A tyrosine near the end of the target chain, with a leucine and a valine close by, offers a binder a hydrophobic patch on a surface that also carries several acidic side chains. The target is a sulfotransferase family protein from Pseudomonadota, possibly a single domain of it, and the binder is a helical minibinder of 94 residues.

Target sequence: MKIIFLHIPKTAGQSIHAALVNTFGKEAVCPARVNDQLRQFSISELNRYQVFSGHLDWSLLDCIKGPKYVFTVLREPMDRILSFYFYTRNQGENLSVEERVKPERQGIKAAFELNPREYFLGGPPHLRNFIDDHYDNFYSYYFAGRRYRCRSELAGLINRKEFSQADIVRMAMDNLSTLDDVFAVSNMASVFGAIQEISGASISESEAEQYRVNVNTKVAARDRLDRLKALGADEVTLKRLQDYCTMDNKIWALYNVN

Starting binder sequence: MKKLIEKMKKKIRAIIREFEKNQKKITKKALKLMKELVKELKVFAKKKKEKKIRDLAKEFAKLYRKAKKNPKNKRTKRLTHKTALQILTFLVQQ

In silico complex, binder last:
């Protein structure tokens, strides 16, 4: 049984990756964590690994042969994008001056230097691309197209009125329904239970609790919204963030039974 | 037809909540909800006349019979959860 974890950014994926490595061993886990690394492997080499875990295009993993367990973990969409904003801002704080000026770091630099209004609503065109790729209804676009780089294409179809938002949400829901499991981040016990069942290994309640504690708390989520407002987020900025969640909230509602 | 769809959506969510409350087995409460859903799906699939929902309804009924016989079977519980979500996905698109 091969295991594929479709790791959506800021949905507790580092804890799950650590559990997969500890359970199956480092050599059984494909070292590719992102698409550029994955593409360096031949299909034959990829098929020698048992576990795939990372920010990977789902469609690229179609080459993996044999029985597969494919799963993902979702988080409340507003909470996810706020977590991503503050993570990105913190990366900017930790960069050297030389690293901050690099062209590929302009999204990170912008998160550090701009207030929320300027960051989400203003700024240069490359900042808009960074925002589009990471904040705008990520679940809907990723699962509809089964890859990271289809967002601009699908959003273009909406802008030309060839598709509706409802069409993209429907496509994403249909594709998600083919996964073996889709978990809410609040249900980490079920994630570790599935890993334990597939591996035959035992994961103690104490180990499962340690992985869960490393995930952000409900208090931390509220703190992020308050911090954003303290940084000067106004009603127009908050409205834009709500727009980034409109499609994803429909997907989240399907899988958040609590 | 709309009222039946909403009733089934609610029942599916209730089943999934019961599955999350007890990691070890499918509870008697969950089995009762599943039994009711099997009947409702049979009626709905007959009226809707689409292969996808007919096949899902048949699979859910099969999983219910397996769960009734062995409620501690983890694979049966996982497959039932997956099938229930697939049915819910179909229903929310109606």
């Amino acid at each position: 049984m091969k295991i594929i974890f479709l790791h959506i950014p800021k949905t507790a994926g580092q804890s799950i990756h650590a559990a997969l490595v500890n359970t199956f061993g480092k050599e059984a886990v494909c070292p590719a964590r992102v698409n550029d690394q994955l593409r360096q492997f031949s299909i034959s080499e990829l098929n020698r690994y048992q576990v795939f875990s990372g920010h990977l295009d789902w469609s690229l993993l179609d080459c993996i042969k044999g029985p597969k367990y494919v799963f993902t973990v979702l988080r409340e969409p507003m909470d996810r994008i706020l977590s991503f904003y503050f993570y990105t801002r913190n990366q900017g704080e930790n960069l050297s001056v030389e690293e901050r000026v690099k062209p590929e770091r302009q999204g990170i630099k912008a998160a550090f230097e701009l207030n929320p209004r300027e960051y989400f609503l203003g700024g240069p065109p490359h900042l808009r691309n960074f925002i589009d790729d990471h904040y705008d209804n990520f679940y809907s676009y990723y699962f509809a197209g089964r890859r990271y780089r289809c967002r601009s294409e699908l959003a273009g179809l909406i802008n030309r009125k060839e598709f509706s938002q409802a069409d993209i949400v429907r496509m994403a829901m249909d594709n998600l329904s083919t996964l073996d499991d889709v978990f809410a981040v609040s249900n980490m016990a079920s994630v570790f239970g599935a890993i334990q069942e597939i591996s035959g290994a035992s994961i103690s309640e104490s180990e499962a609790e340690q992985y869960r504690v490393n995930v952000n708390t409900k208090v931390a989520a509220r703190d992020r919204l308050d911090r954003l407002k303290a940084l000067g987020a106004d009603e127009v900025t908050l409205k834009r963030l709500q727009d980034y969640c409109t499609m994803d909230n429909k997907i989240w509602a399907l899988y958040n039974v609590n | 037809m709309k009222k039946l769809i909403e009733k089934m959506k609610k029942k599916i969510r209730a089943i999934i909540r019961e599955f999350e409350k007890n990691q070890k087995k499918i509870t008697k409460k969950a089995l009762k909800l599943m039994k009711e859903l099997v009947k409702e799906l049979k009626v709905f699939a007959k009226k809707k006349k689409e292969k996808k929902i007919r096949d899902l309804a048949k699979e859910f009924a099969k999983l219910y019979r397996k769960a009734k016989k062995n409620p501690k079977n983890k694979r049966t519980k996982r497959l039932t959860h997956k099938t229930a979500l697939q049915i819910l996905t179909f229903l929310v698109q109606q």

Structures and outcomes here are computed rather than measured, with each mutation judged by how its predicted interface scores.

At the start, the binder's first helix rests I16 and R17 against target V257, while its E20 and the nearby loop residue Q23 hydrogen-bond to target N187 and S190, respectively. The fourth helix supplies the other contacts. There, R78 and K82 form salt bridges with target E197 and D180, L85 and L88 lie against target Y255 and L254, T89 and V92 cover target M173, and Q93 hydrogen-bonds to target D174. Each candidate is made from the best design so far, called the working design, and compared with it.

What does R75K, in the binder's fourth helix, do to predicted binding? It leaves it about the same. The arginine only grazes target E197, and so does the lysine. Exchanging one positive side chain for another at such a marginal contact appears to matter little, and the mutation is not kept.

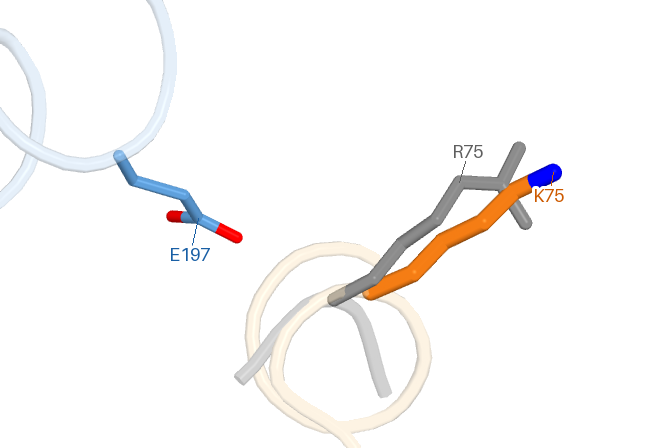
R75K is shown beside target E197, with the old side chain in gray, the new one in orange and the target in blue. Here and below, any dashes link polar atoms that lie close in one sampled model; some don't hold up in repeat predictions, and the text doesn't count them.

How does R75S fare at the same position? The calculation is again indifferent. Serine is short and uncharged, yet it has the same faint contact with target E197. This suggests that a positive residue can sit near an acidic one without contributing much. The starting sequence remains the working design.

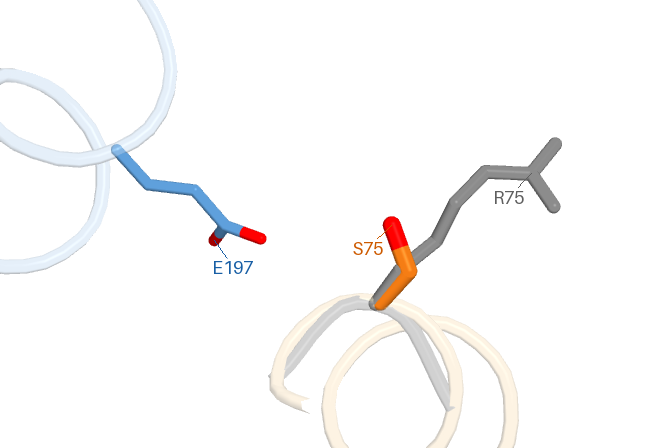
A close-up of R75S includes target E197.

What happens with Q93Y, at the far end of the fourth helix? Predicted binding is much weaker. Glutamine hydrogen-bonds to target D174, whereas the tyrosine candidate cannot be placed on the target with confidence, so its contacts are unknown. A bulky, rigid ring may be a poor substitute for a slender amide here. Q93 stays.

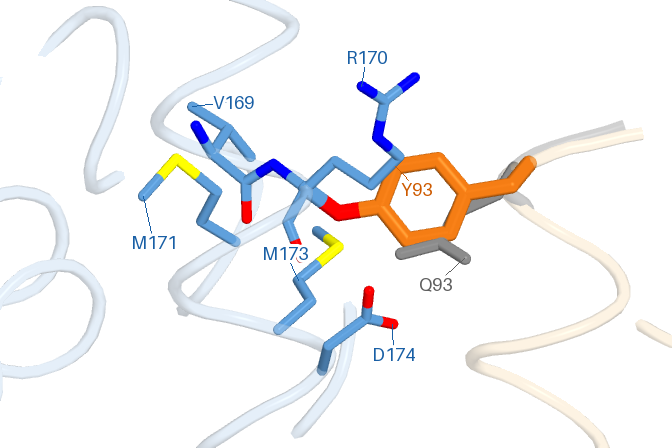
Q93Y appears with target V169, R170, M171, M173 and D174.

How does the calculation treat L88F, also in the fourth helix? It strongly disfavors it. The binder's leucine sits against target L254, a simple pairing of aliphatic side chains, and with phenylalanine no reliable bound arrangement emerges. Both residues are hydrophobic, so size or shape is the likelier difficulty. The working design keeps L88.

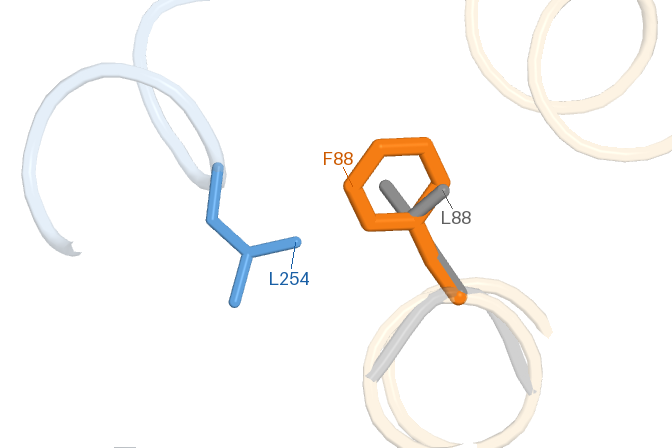
L88F is laid onto the earlier design's pose, next to target L254.

What comes of I16V, in the binder's first helix? The modelled interface improves, and this candidate becomes the working design. Valine is one carbon smaller than isoleucine and still rests against target V257. Elsewhere, binder Q93 gains a hydrogen bond to target R170. The smaller side chain may let the binder settle a little differently, though the local contacts alone do not explain the gain.

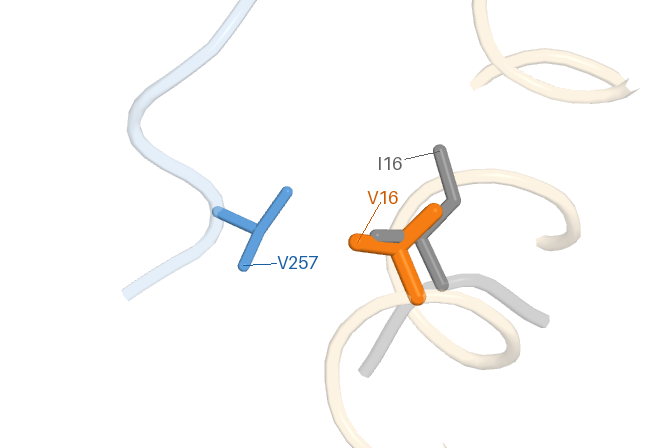
I16V is drawn alongside target V257.

Where does Q93H leave the design? It is inferior by the score and is set aside. In the working design, glutamine hydrogen-bonds to target R170 and D174, and its backbone also bonds to R170. Histidine keeps the bond to D174 and lies against target R170 and M173, but the hydrogen bonds to R170 disappear, and binder V92 loses contact with target L254. The ring seems to fit this end of the interface less well than the flexible amide.

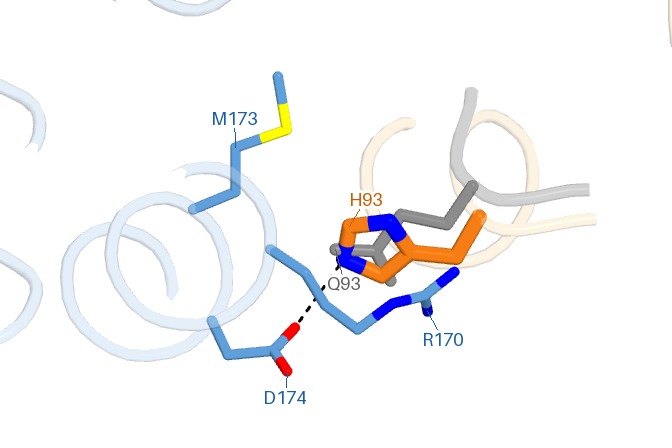
Q93H is shown among target R170, M173 and D174.

What is the effect of R17V, in the first helix? This candidate is expected to be a far weaker binder. Arginine lies along target V257 and hydrogen-bonds to its backbone, while the valine version has no dependable placement on the target. Arginine offers both a hydrocarbon stretch for packing and a polar tip for bonding, and valine probably falls short because it has neither the reach nor the tip. R17 is retained.

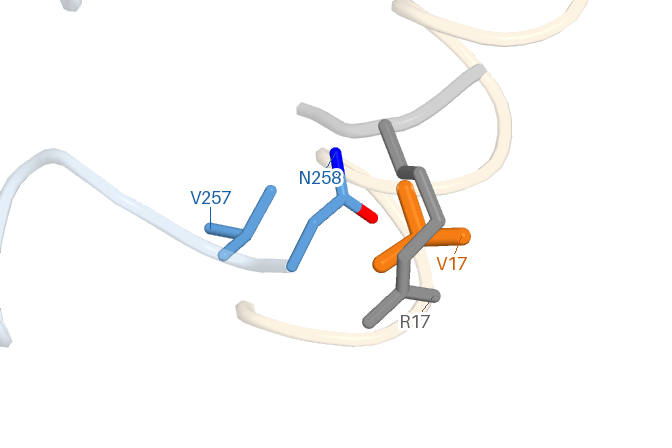
The view of R17V includes target V257 and N258.

How does the interface respond to E20Q, one turn further along that helix? In the model it deteriorates sharply. Glutamate presses against target N187 and hydrogen-bonds to it, but glutamine merely brushes target N187, V257 and N258. The bond from binder Q93 to target R170 also goes. The two side chains are similar in size, so in this version of the binder the carboxylate, a better hydrogen-bond acceptor, may help hold the first helix in place. E20 stays.

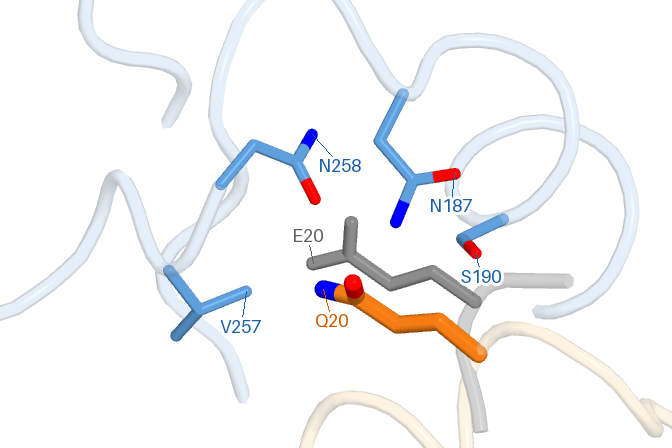
E20Q is pictured with target N187, S190, V257 and N258.

What follows from R78N, in the fourth helix? Predicted binding becomes far weaker, and the mutation is dropped. Arginine forms a salt bridge with target E197, and with asparagine the prediction settles on no trustworthy complex. A short, neutral side chain cannot replace that charge pair, which plausibly accounts for the loss. Compare binder position 75, which is near the same glutamate but hardly engages it and gives up its arginine freely.

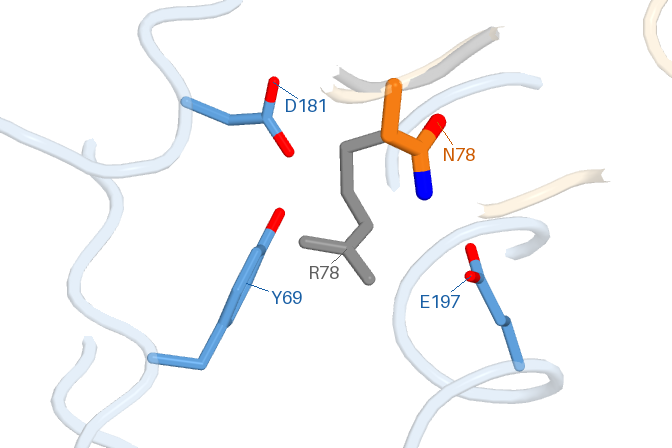
R78N is overlaid on the earlier design's pose, with target Y69, D181 and E197.

How does L85F, in the same helix, compare with the working design? It is far superior by the score and is carried forward with I16V. Leucine contacts target Y255, while phenylalanine spans both Y255 and V257. Other contacts appear too: binder R78 meets target Y69, and binder H81 hydrogen-bonds to target D181 and leans on target F183. The larger ring probably fills the hydrophobic patch better and helps seat the helix. Binder Q93 loses its hydrogen bond to target R170, so that bond is evidently dispensable here.

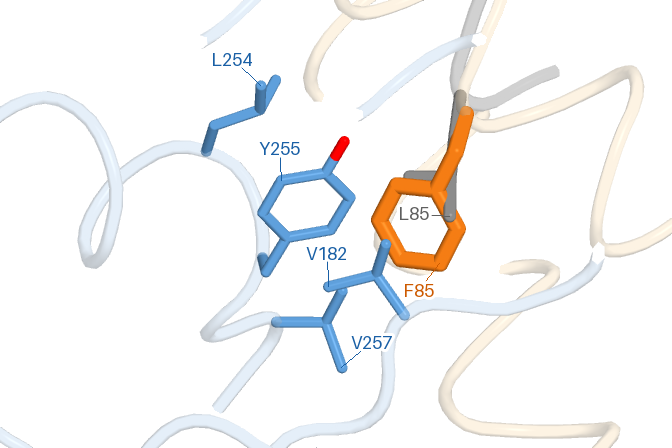
L85F is seen with target V182, L254, Y255 and V257.

What does F85Q do at that position? The calculation disfavors it. Glutamine still touches target Y255 and adds a hydrogen bond to the backbone of target V182, but it gives up target V257, and binder R17 parts from target N258. The new polar bond apparently does not repay the loss of broad nonpolar contact, and F85 remains.

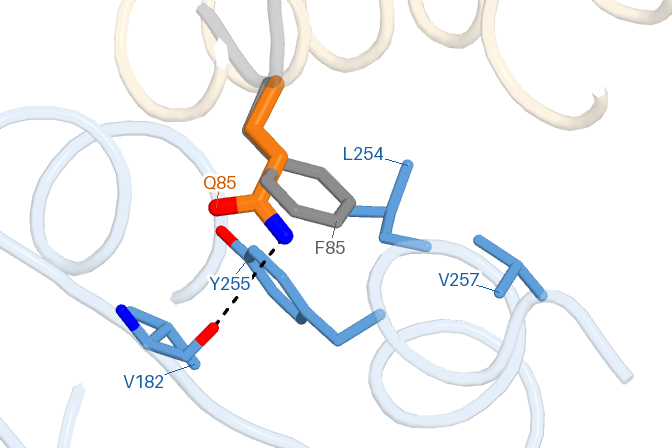
F85Q is displayed with target V182, L254, Y255 and V257.

How does Q93K turn out, back at the end of the fourth helix? A much weaker binder is expected. Glutamine lies against target R170 and hydrogen-bonds to target D174, whereas lysine forms a salt bridge with D174 and leaves R170. Binder R75 gains a backbone hydrogen bond with target E197, but binder H81 loses target D181 and F183, and binder R13 loses target V257. These scattered changes suggest that the binder shifts, at a cost greater than the salt bridge is worth. Q93 is kept.

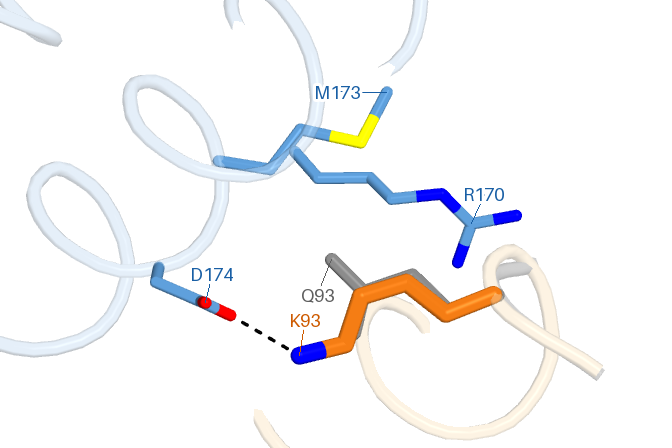
A close-up of Q93K shows target R170, M173 and D174.

What results from H81R, one helical turn from binder F85? Predicted binding is stronger, and the mutation joins I16V and L85F in the working design. Histidine hydrogen-bonds to target D181 and rests on target F183. Arginine preserves the F183 contact, makes a salt bridge with D181 and reaches the backbone of target V182 with a hydrogen bond. Its length and positive charge seem well matched to this strand, where acidic and aromatic side chains lie close together.

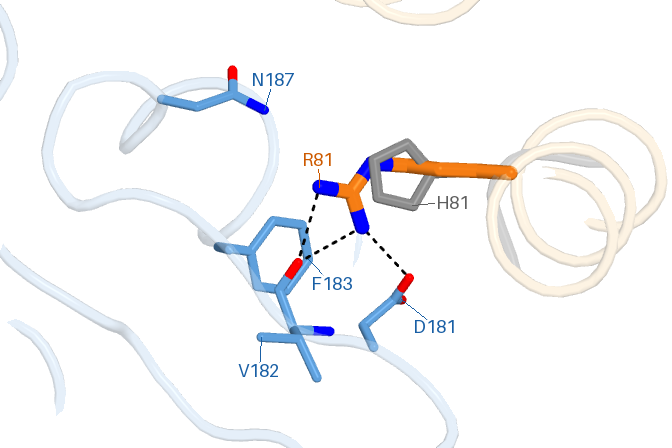
H81R is drawn with target D181, V182, F183 and N187.

What does the calculation make of R75A? It rates the candidate about level with the working design, which stays as it is. Arginine's glancing contact with target E197 gives way to a backbone hydrogen bond with that residue, which needs no particular side chain. Together with the lysine and serine results, this suggests that the side chain at binder position 75 contributes little.

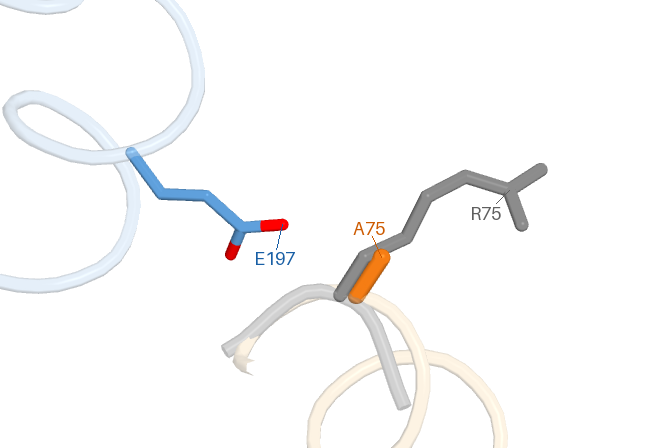
R75A appears next to target E197.

And how does E20Q fare in the present working design? The modelled interface is about as good as before, and the mutation is not adopted. Glutamate hydrogen-bonds to target N187 and N258. Glutamine loses those bonds but stays packed against N187, while binder R17 loses its contact with N258. The same mutation is very costly before L85F and H81R are in place, so a better anchored fourth helix may now compensate, although neither change can be singled out as the cause.

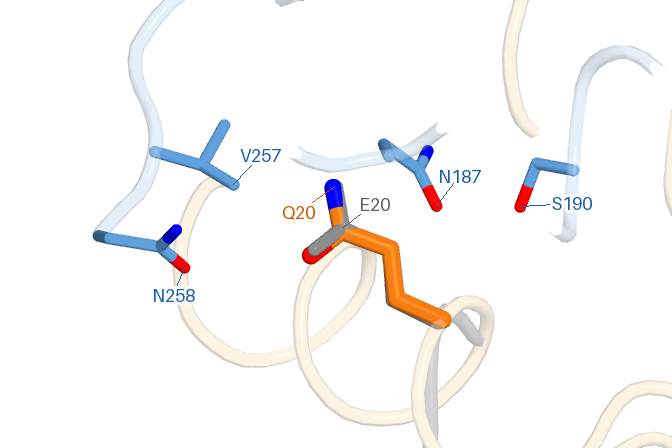
E20Q is shown near target N187, S190, V257 and N258.

The best design overall combines I16V, H81R and L85F. Its predicted binding is far stronger than that of the starting design, and its interface is modelled with confidence.

Final binder sequence: MKKLIEKMKKKIRAIVREFEKNQKKITKKALKLMKELVKELKVFAKKKKEKKIRDLAKEFAKLYRKAKKNPKNKRTKRLTRKTAFQILTFLVQQ

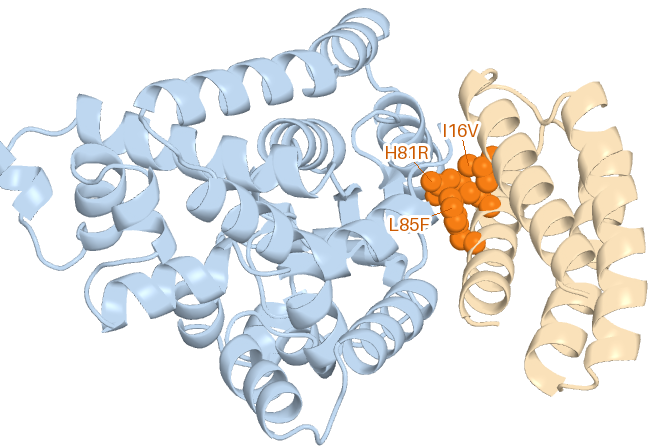
The whole final complex has the target in pale blue and the binder in pale orange, with side chains that differ from the start as orange spheres.

Against this target, the predictions favor a fourth helix that combines well-fitted hydrophobic residues with long, positive ones. Binder position 85 does best with phenylalanine across target Y255 and V257, while position 88 prefers leucine against target L254. Arginines at binder positions 78 and 81 pair with target E197 and D181, and glutamine is the best residue tried at position 93, beside target R170 and D174. Binder K82, Q86, T89 and V92 also line this face, though no mutation tests them.

On the binder's first helix, the predictions favor a small hydrophobic valine at 16 and an arginine at 17, both against target V257. Glutamate at 20, facing target N187 and N258, is the safer choice, although its importance depends on the rest of the design. Binder position 75 tolerates every replacement tried. The changes the calculations advise against are short side chains at 17 or 78, phenylalanine at 88, polar glutamine at 85, and a ring or a lysine at 93, even when the replacement offers a new hydrogen bond or salt bridge.